# Designing a nanobody against a Campylobacter DUF6984 protein

The target, a DUF6984 family protein from Campylobacter, or possibly one domain of it: MRKIRPITTDELRLLNQILKNVYQLRKDRFFYVYEVVTLNDGGMGSFCFYYNNGVDPGKLEDKVYAIGEIEFFDIDNVGCLATLYAYNDNRVAELDIWKYDFSQLKQIPKYF

The starting binder, a nanobody of 112 residues: EVQLVESGGGLVQAGGSLRLSCVASGITLIGNRLAWYRQPPGNERDWVATIKDGGTNYADSVKGRFTVSRDNAKNTLYLQMNSLEPEDTATYYCWDREYYIWGQGTLVTVSS

Backbone model:
Amino acid sequence: MRKIRPITTDELRLLNQILKNVYQLRKDRFFYVYEVVTLNDGGMGSFCFYYNNGVDPGKLEDKVYAIGEIEFFDIDNVGCLATLYAYNDNRVAELDIWKYDFSQLKQIPKYF
Amino acid sequence: EVQLVESGGGLVQAGGSLRLSCVASGITLIGNRLAWYRQPPGNERDWVATIKDGGTNYADSVKGRFTVSRDNAKNTLYLQMNSLEPEDTATYYCWDREYYIWGQGTLVTVSS
Repeated sequence: MRKIRPITTDELRLLNQILKNVYQLRKDRFFYVYEVVTLNDGGMGSFCFYYNNGVDPGKLEDKVYAIGEIEFFDIDNVGCLATLYAYNDNRVAELDIWKYDFSQLKQIPKYF
Repeated sequence: EVQLVESGGGLVQAGGSLRLSCVASGITLIGNRLAWYRQPPGNERDWVATIKDGGTNYADSVKGRFTVSRDNAKNTLYLQMNSLEPEDTATYYCWDREYYIWGQGTLVTVSS
């Protein structure tokens, strides 16, 4: 069973940078919590948000929609794409990180 | 309706081979990041392999034994599993990252 943990400062910075871009294009408000679960994606750093009011992360029937994305470079100069997903009620569901060579993520950038 | 359907699982002796298929309907797999995951009995879902275009990556535990591939004409993702071990016993799931959709899974049991 994957462990529920606090979102890290680095992860929160990435989330907020994506949301900043989202709010330039949309008037909707998106909501999130500070508890997350790391997704096993080969170490690329993806995680989902844990809502303890009966929402089970990873339920196959829950639909999520991409709401925004940002590209960045890892410290080994490999490109990454971070995509933010939300449920139809605007709760943030998951932040996916795809490192383009599929290697493990080394560091989320301190500055965007 | 959008769905992914896995098939090809079954009971096989250690050292044997199986090929799993994942057929998509309602969406195209072309250009998508696709993955195989597996869930051993009583355990968490573990990443197995990822493919996007010609790029692939594998979990260390399956490197050299498993091969992920795609047939765009058939809209199908494959997992060729060779030299199977009892530790490979799991339900295998295909996953399309772009549409954030999972299949229902196919059970592989490897007997000693």

Residues are numbered sequentially along each chain, not by an antibody scheme. The target site combines strands, bearing Val-free stretches of mixed chemistry such as Thr83, Tyr85, Glu94, Asp96 and Trp98, with loops that include Asn40, Leu60, Val64 and Phe102. The nanobody's binding loops, CDR1 to CDR3, meet the strands and Phe102, while its framework lies against the target's Met1, Arg2, Asn40 to Gly42 and Leu60.

Every structure and outcome here comes from a computer model, not from an assay. Each variant carries two binder mutations and is compared with the parent, the best design so far.

## The three loops at the interface

The binder's Thr50 rests on the target's Phe102. Its Arg97 forms salt bridges with the target's Glu94 and Asp96, and both packs against and hydrogen-bonds to Tyr85. What happens with tyrosine in place of Thr50 and asparagine in place of Arg97?

Result: The variant is predicted to bind worse, and the model cannot place it reliably. Tyrosine may crowd Phe102, or asparagine may suit the strands poorly.

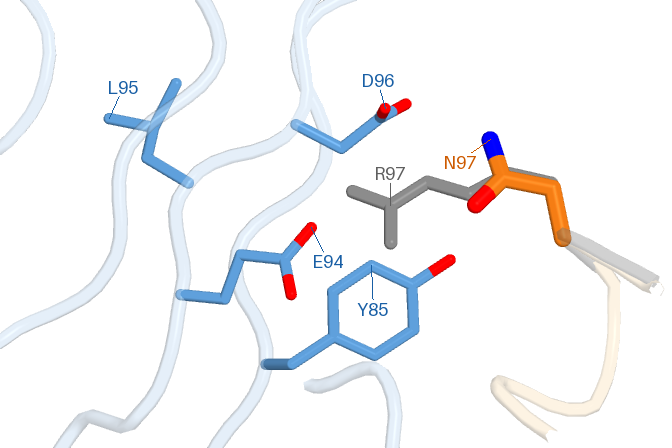
Asparagine in place of Arg97, overlaid on the parent's pose near Tyr85, Glu94 and Asp96, with the old side chain gray, the new one orange and target residues blue. Here and below, any dashes link polar atoms that lie close in one sampled model; a bond that most other predictions lack is treated as absent in the text.

Arg33, in CDR1, pairs with the target's Asp96 and leans on Trp98. The binder's Tyr100 touches the target's Val64 and Glu94, hydrogen-bonding to the latter. How does phenylalanine fare in place of both?

Result: Predicted binding is reduced, with no dependable pose. Phenylalanine offers neither a charge nor a hydroxyl, so both acidic residues probably lose a partner.

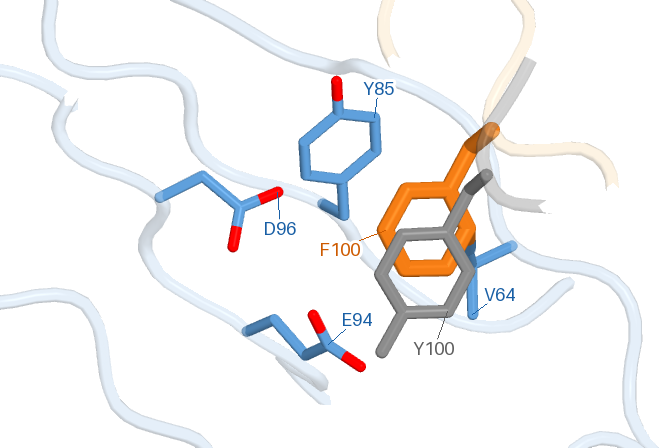
Phenylalanine in place of Tyr100, with the target's Val64, Tyr85, Glu94 and Asp96.

In CDR2, Gly55 grazes the target's Phe102, while Asn57 lies against it and hydrogen-bonds to its backbone. What comes of leucine in place of Gly55 and tyrosine in place of Asn57?

Result: This is a poorer predicted binder, and its placement is uncertain. Two larger side chains may be more than the space around Phe102 can take.

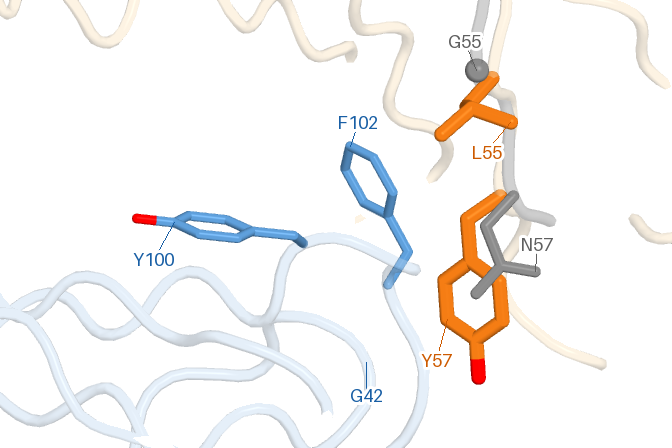
Leucine in place of Gly55 and tyrosine in place of Asn57, near the target's Gly42, Tyr100 and Phe102.

In CDR3, Arg97 and Tyr100 both reach the target's Glu94, and between them also touch Val64, Tyr85 and Asp96. What if histidine takes the place of each?

Result: The variant is predicted to bind better and becomes the parent. His97 packs against Asp96, without either salt bridge. His100 keeps the contacts with Val64 and Glu94, including the hydrogen bond, and adds one with Tyr85. Compact polar rings may fit these strands better than longer side chains, though neither histidine can be credited alone.

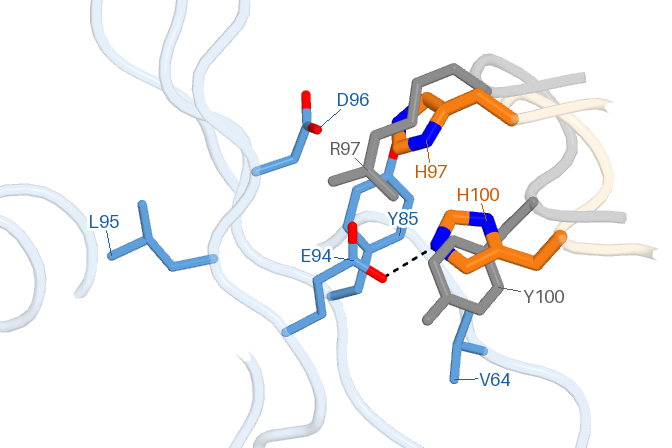
Histidines in place of Arg97 and Tyr100, facing the target's Val64, Tyr85, Glu94 and Asp96.

## Around the target's Asp96 and Glu94

Arg33 still forms its salt bridge with the target's Asp96, and the binder's Thr56 only brushes Phe102. What is the effect of lysine in place of Arg33 and asparagine in place of Thr56?

Result: The pair is predicted to be very harmful, and no clear pose emerges. Lysine keeps the charge but lacks arginine's flat guanidinium group, which can engage both oxygens of a carboxylate. That difference may matter here.

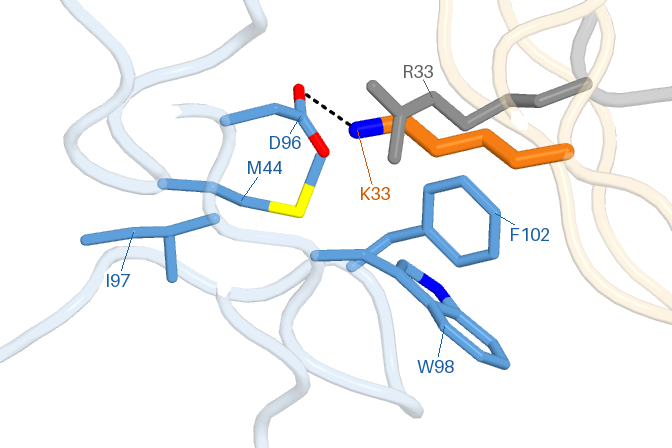
Lysine in place of Arg33, near the target's Asp96, Trp98 and Phe102.

Asn57 bonds to the backbone of the target's Phe102, and His100 sits against Val64, Tyr85 and Glu94. How does the binder respond to valine in place of Asn57 and arginine in place of His100?

Result: Predicted binding is greatly reduced, and the model settles on no arrangement. Arginine could in principle pair with Glu94, but may fit less neatly than a ring. Branched valine may also sit awkwardly in CDR2.

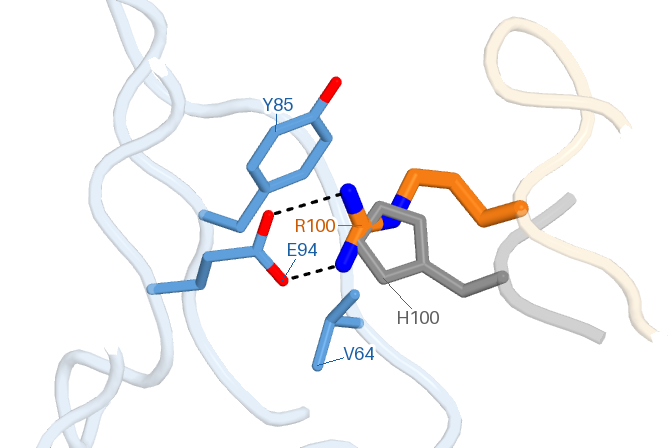
Arginine in place of His100, beside the target's Val64, Tyr85 and Glu94.

The binder's Asp53 has no lasting contact with the target, whereas His100 touches Val64, Tyr85 and Glu94. What follows from glycine in place of Asp53 and the original tyrosine in place of His100?

Result: By the model, this variant is much less likely to bind, and its pose is unreliable. Histidine may be the better fit at 100, but glycine could also loosen CDR2.

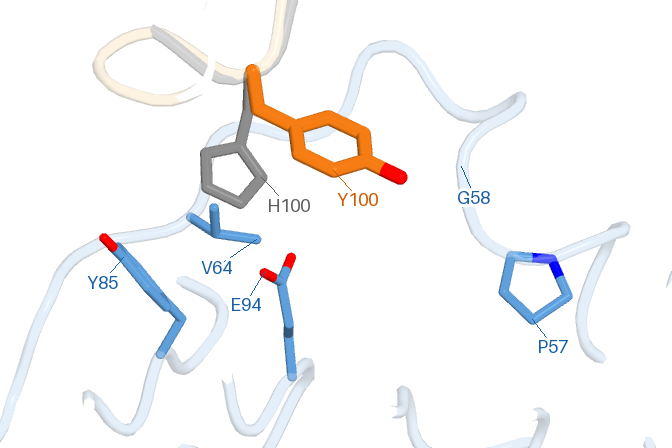
Tyrosine in place of His100, overlaid on the parent's pose near the target's Val64, Tyr85 and Glu94.

Arg33 holds the target's Asp96, and Asn57 holds the backbone of Phe102. What about tyrosine in place of Arg33 and aspartate in place of Asn57?

Result: The variant is a far poorer predicted binder, with no trustworthy placement. Tyrosine cannot make the salt bridge, and aspartate may leave a charge unpartnered beside the target's aromatic ring.

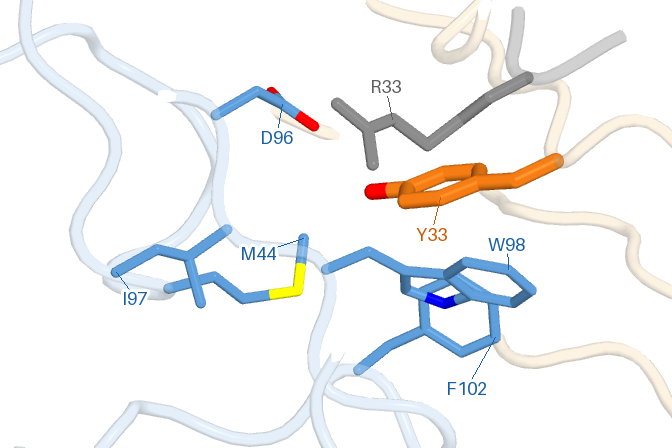
Tyrosine in place of Arg33, with the target's Asp96, Trp98 and Phe102.

Arg33 pairs with the target's Asp96, while Gly55 hardly reaches Phe102. How does lysine in place of Arg33 fare alongside serine in place of Gly55?

Result: It is predicted to bind much worse, and the complex is ill-defined. Lysine has now lost with two different companions, which suggests that positive charge alone is not enough at 33.

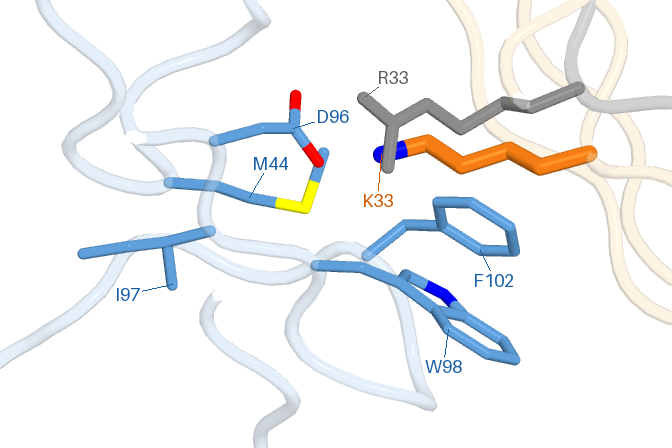
Lysine in place of Arg33, among the target's Met44, Asp96 and Trp98.

Take again Arg33, at the target's Asp96, and Thr56, at the edge of Phe102. What do glutamine in place of Arg33 and alanine in place of Thr56 do?

Result: Predicted binding is sharply reduced, with no convincing pose. Glutamine is polar but shorter and neutral, so the lost salt bridge is a likely cause.

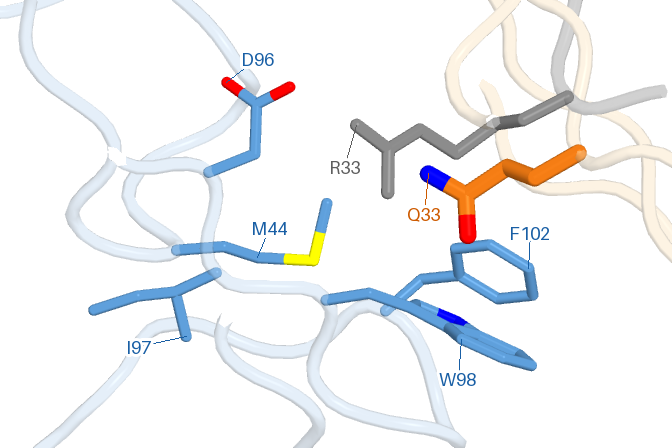
Glutamine in place of Arg33, near the target's Met44, Asp96 and Trp98.

## CDR2 and the target's Phe102

Thr56 skims the target's Phe102, and Asn57 packs and hydrogen-bonds there. What happens with proline in place of Thr56 and aspartate in place of Asn57?

Result: The mutations are predicted to be very harmful, leaving the binder's position in doubt. Proline restricts the backbone and may bend the loop, and aspartate features in a second large loss.

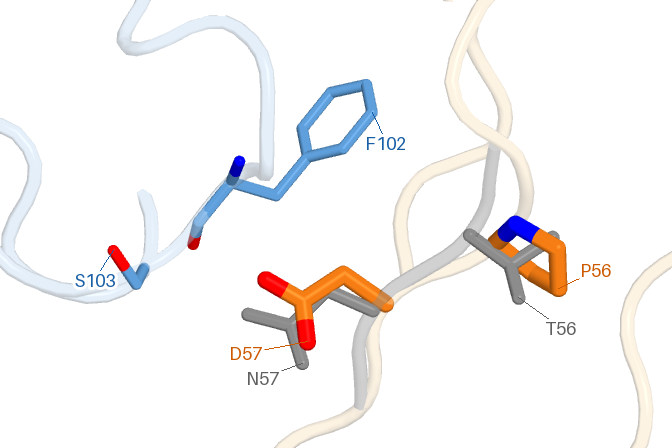
Proline in place of Thr56 and aspartate in place of Asn57, overlaid on the parent's pose near the target's Phe102 and Ser103.

Asn57 hydrogen-bonds to the target's Phe102, and His100 to Glu94. How do threonine in place of Asn57 and leucine in place of His100 compare with the parent?

Result: The variant is far less likely to bind, by the model, which finds no firm pose. Leucine cannot hydrogen-bond to Glu94, and threonine is branched like valine, so either could be responsible.

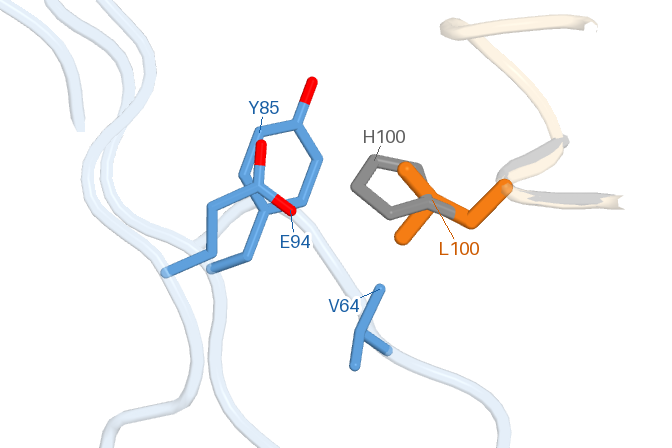
Leucine in place of His100, overlaid on the parent's pose beside the target's Val64, Tyr85 and Glu94.

Gly55 makes only glancing contact with the target's Phe102, and the binder's Tyr99 has no regular partner. What comes of aspartate in place of Gly55 and isoleucine in place of Tyr99?

Result: This variant is predicted to bind worse and cannot be placed with confidence. A carboxylate is probably a poor neighbor for Phe102, though isoleucine might also disturb CDR3.

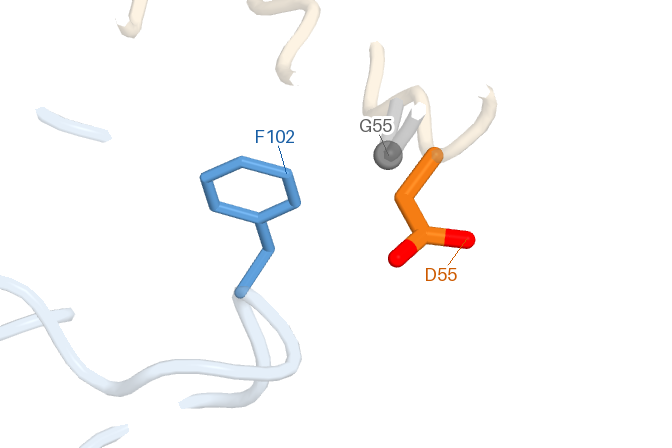
Aspartate in place of Gly55, next to the target's Phe102.

Leu29, in CDR1, makes no persistent target contact, while Asn57 both packs and hydrogen-bonds at Phe102. What is the effect of isoleucine in place of Leu29 and glycine in place of Asn57?

Result: Predicted binding is improved, and this variant is the new parent. Ile29 also lacks a steady contact, and Gly57 only grazes Phe102. Elsewhere, the binder's Arg45 gains a backbone hydrogen bond to the target's Asn40.

Asn57's hydrogen bond thus appears dispensable. Glycine may give the binder room to settle, which would fit the losses with tyrosine, valine, aspartate and threonine here. A contribution from Ile29 cannot be excluded.

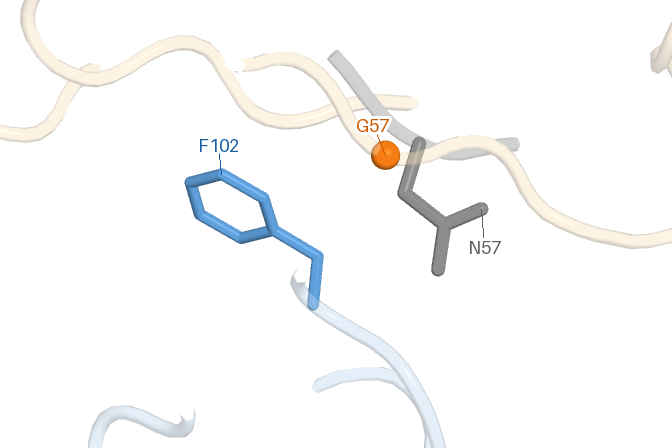
Glycine in place of Asn57, beside the target's Phe102.

## The strands and the neighboring Phe102 loop

In this parent, Arg33 pairs with the target's Asp96 and lies on Trp98, and His97 also touches Asp96. What if we put glycine in place of Arg33 and arginine in place of His97?

Result: It is a much poorer predicted binder, without a credible pose. An arginine at 97 apparently cannot make up for the one removed from 33, and losing the histidine may add to the cost.

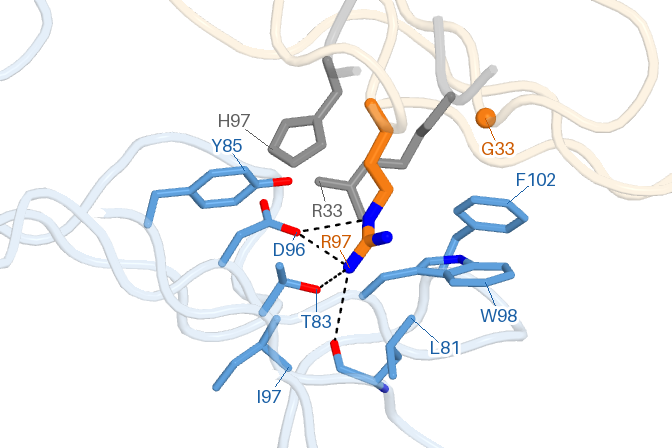
Glycine in place of Arg33 and arginine in place of His97, with the target's Thr83, Tyr85, Asp96 and Trp98.

Gly55 still just brushes the target's Phe102, and the binder's Glu98 has no consistent contact. How do leucine in place of Gly55 and lysine in place of Glu98 fare?

Result: The variant is predicted to bind far better and takes over as parent. Leu55 packs against Phe102, while Lys98 finds no steady partner. The pose shifts: the binder's Asp46 and the backbone of Trp47 now hydrogen-bond to the target's Asn40, replacing bonds from Tyr37 and Arg45, and Trp47 also meets Met44.

Leucine plausibly helps by covering the aromatic ring. It lost earlier alongside Tyr57, so it may need the room that Gly57 leaves. Lysine could also help by removing a negative charge from a loop that faces acidic strands, and the two effects cannot be separated.

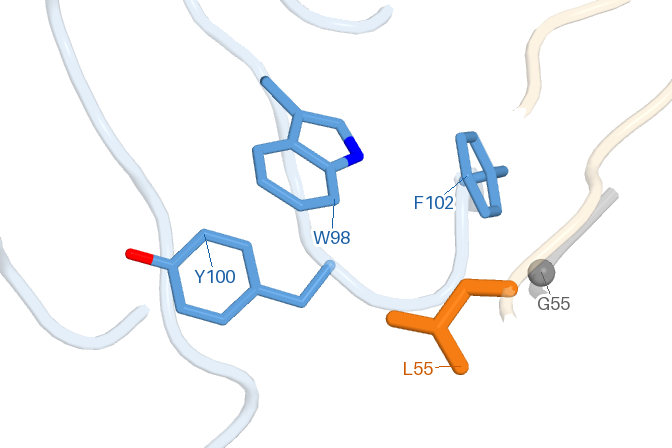
Leucine in place of Gly55, with the target's Trp98, Tyr100 and Phe102.

Gly57 lightly touches the target's Phe102. His97 now packs against Thr83 and hydrogen-bonds to both Thr83 and Tyr85. What does leucine do in place of both binder residues?

Result: Predicted binding is greatly reduced, and no stable placement is found. Leucine's side chain cannot bond to the two hydroxyl-bearing residues, and at 57 it may crowd Phe102. The parent stands.

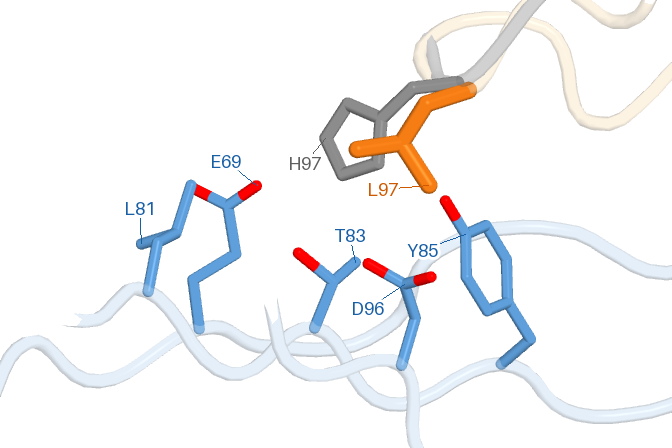
Leucine in place of His97, overlaid on the parent's pose near the target's Thr83, Tyr85 and Asp96.

## What this target wants

The best design overall carries Ile29, Leu55, Gly57, His97, Lys98 and His100: EVQLVESGGGLVQAGGSLRLSCVASGITIIGNRLAWYRQPPGNERDWVATIKDGLTGYADSVKGRFTVSRDNAKNTLYLQMNSLEPEDTATYYCWDHKYHIWGQGTLVTVSS

It is predicted to bind far better than the starting nanobody, with a confidently modelled interface.

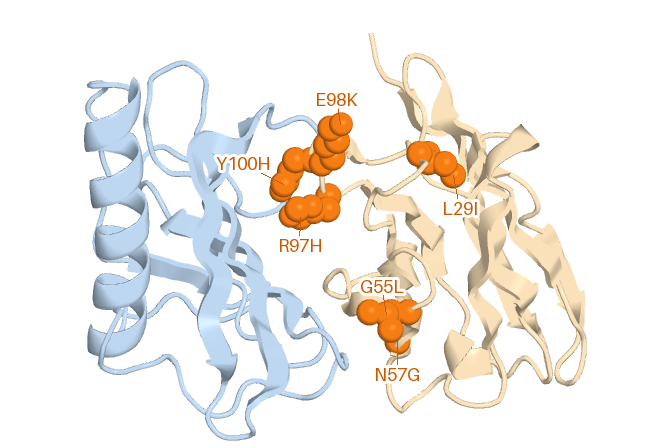
The whole final complex, with the target pale blue, the binder pale orange and side chains that differ from the start as orange spheres.

The predictions favor arginine at binder position 33, paired with the target's Asp96 and lying on Trp98. Every variant that replaces it fares worse, even with lysine, although each carries a second mutation. In CDR3 they favor compact rings that can hydrogen-bond: His97 for the target's Thr83 and Tyr85, and His100 for Val64, Tyr85 and Glu94.

Around the target's Phe102, the favored combination is hydrophobic Leu55 with glycine at 57, supported by the binder's Thr50 and Trp47, while Lys52 rests on Trp98. The framework completes the modelled interface, with Asp46 and Trp47 at the target's Asn40 loop, Arg45, Tyr93 and Trp102 on Leu60, and Glu44 on Met1. These framework positions and Lys52 are never varied, and Ile29 and Lys98 are carried along without a demonstrated role.

The predictions argue against bulky or branched side chains at 57, acidic residues beside Phe102, and purely hydrophobic side chains at 97 or 100. Nor do they reward arginine at those two positions, despite the acidic residues nearby, which suggests that fit matters there more than opposite charge.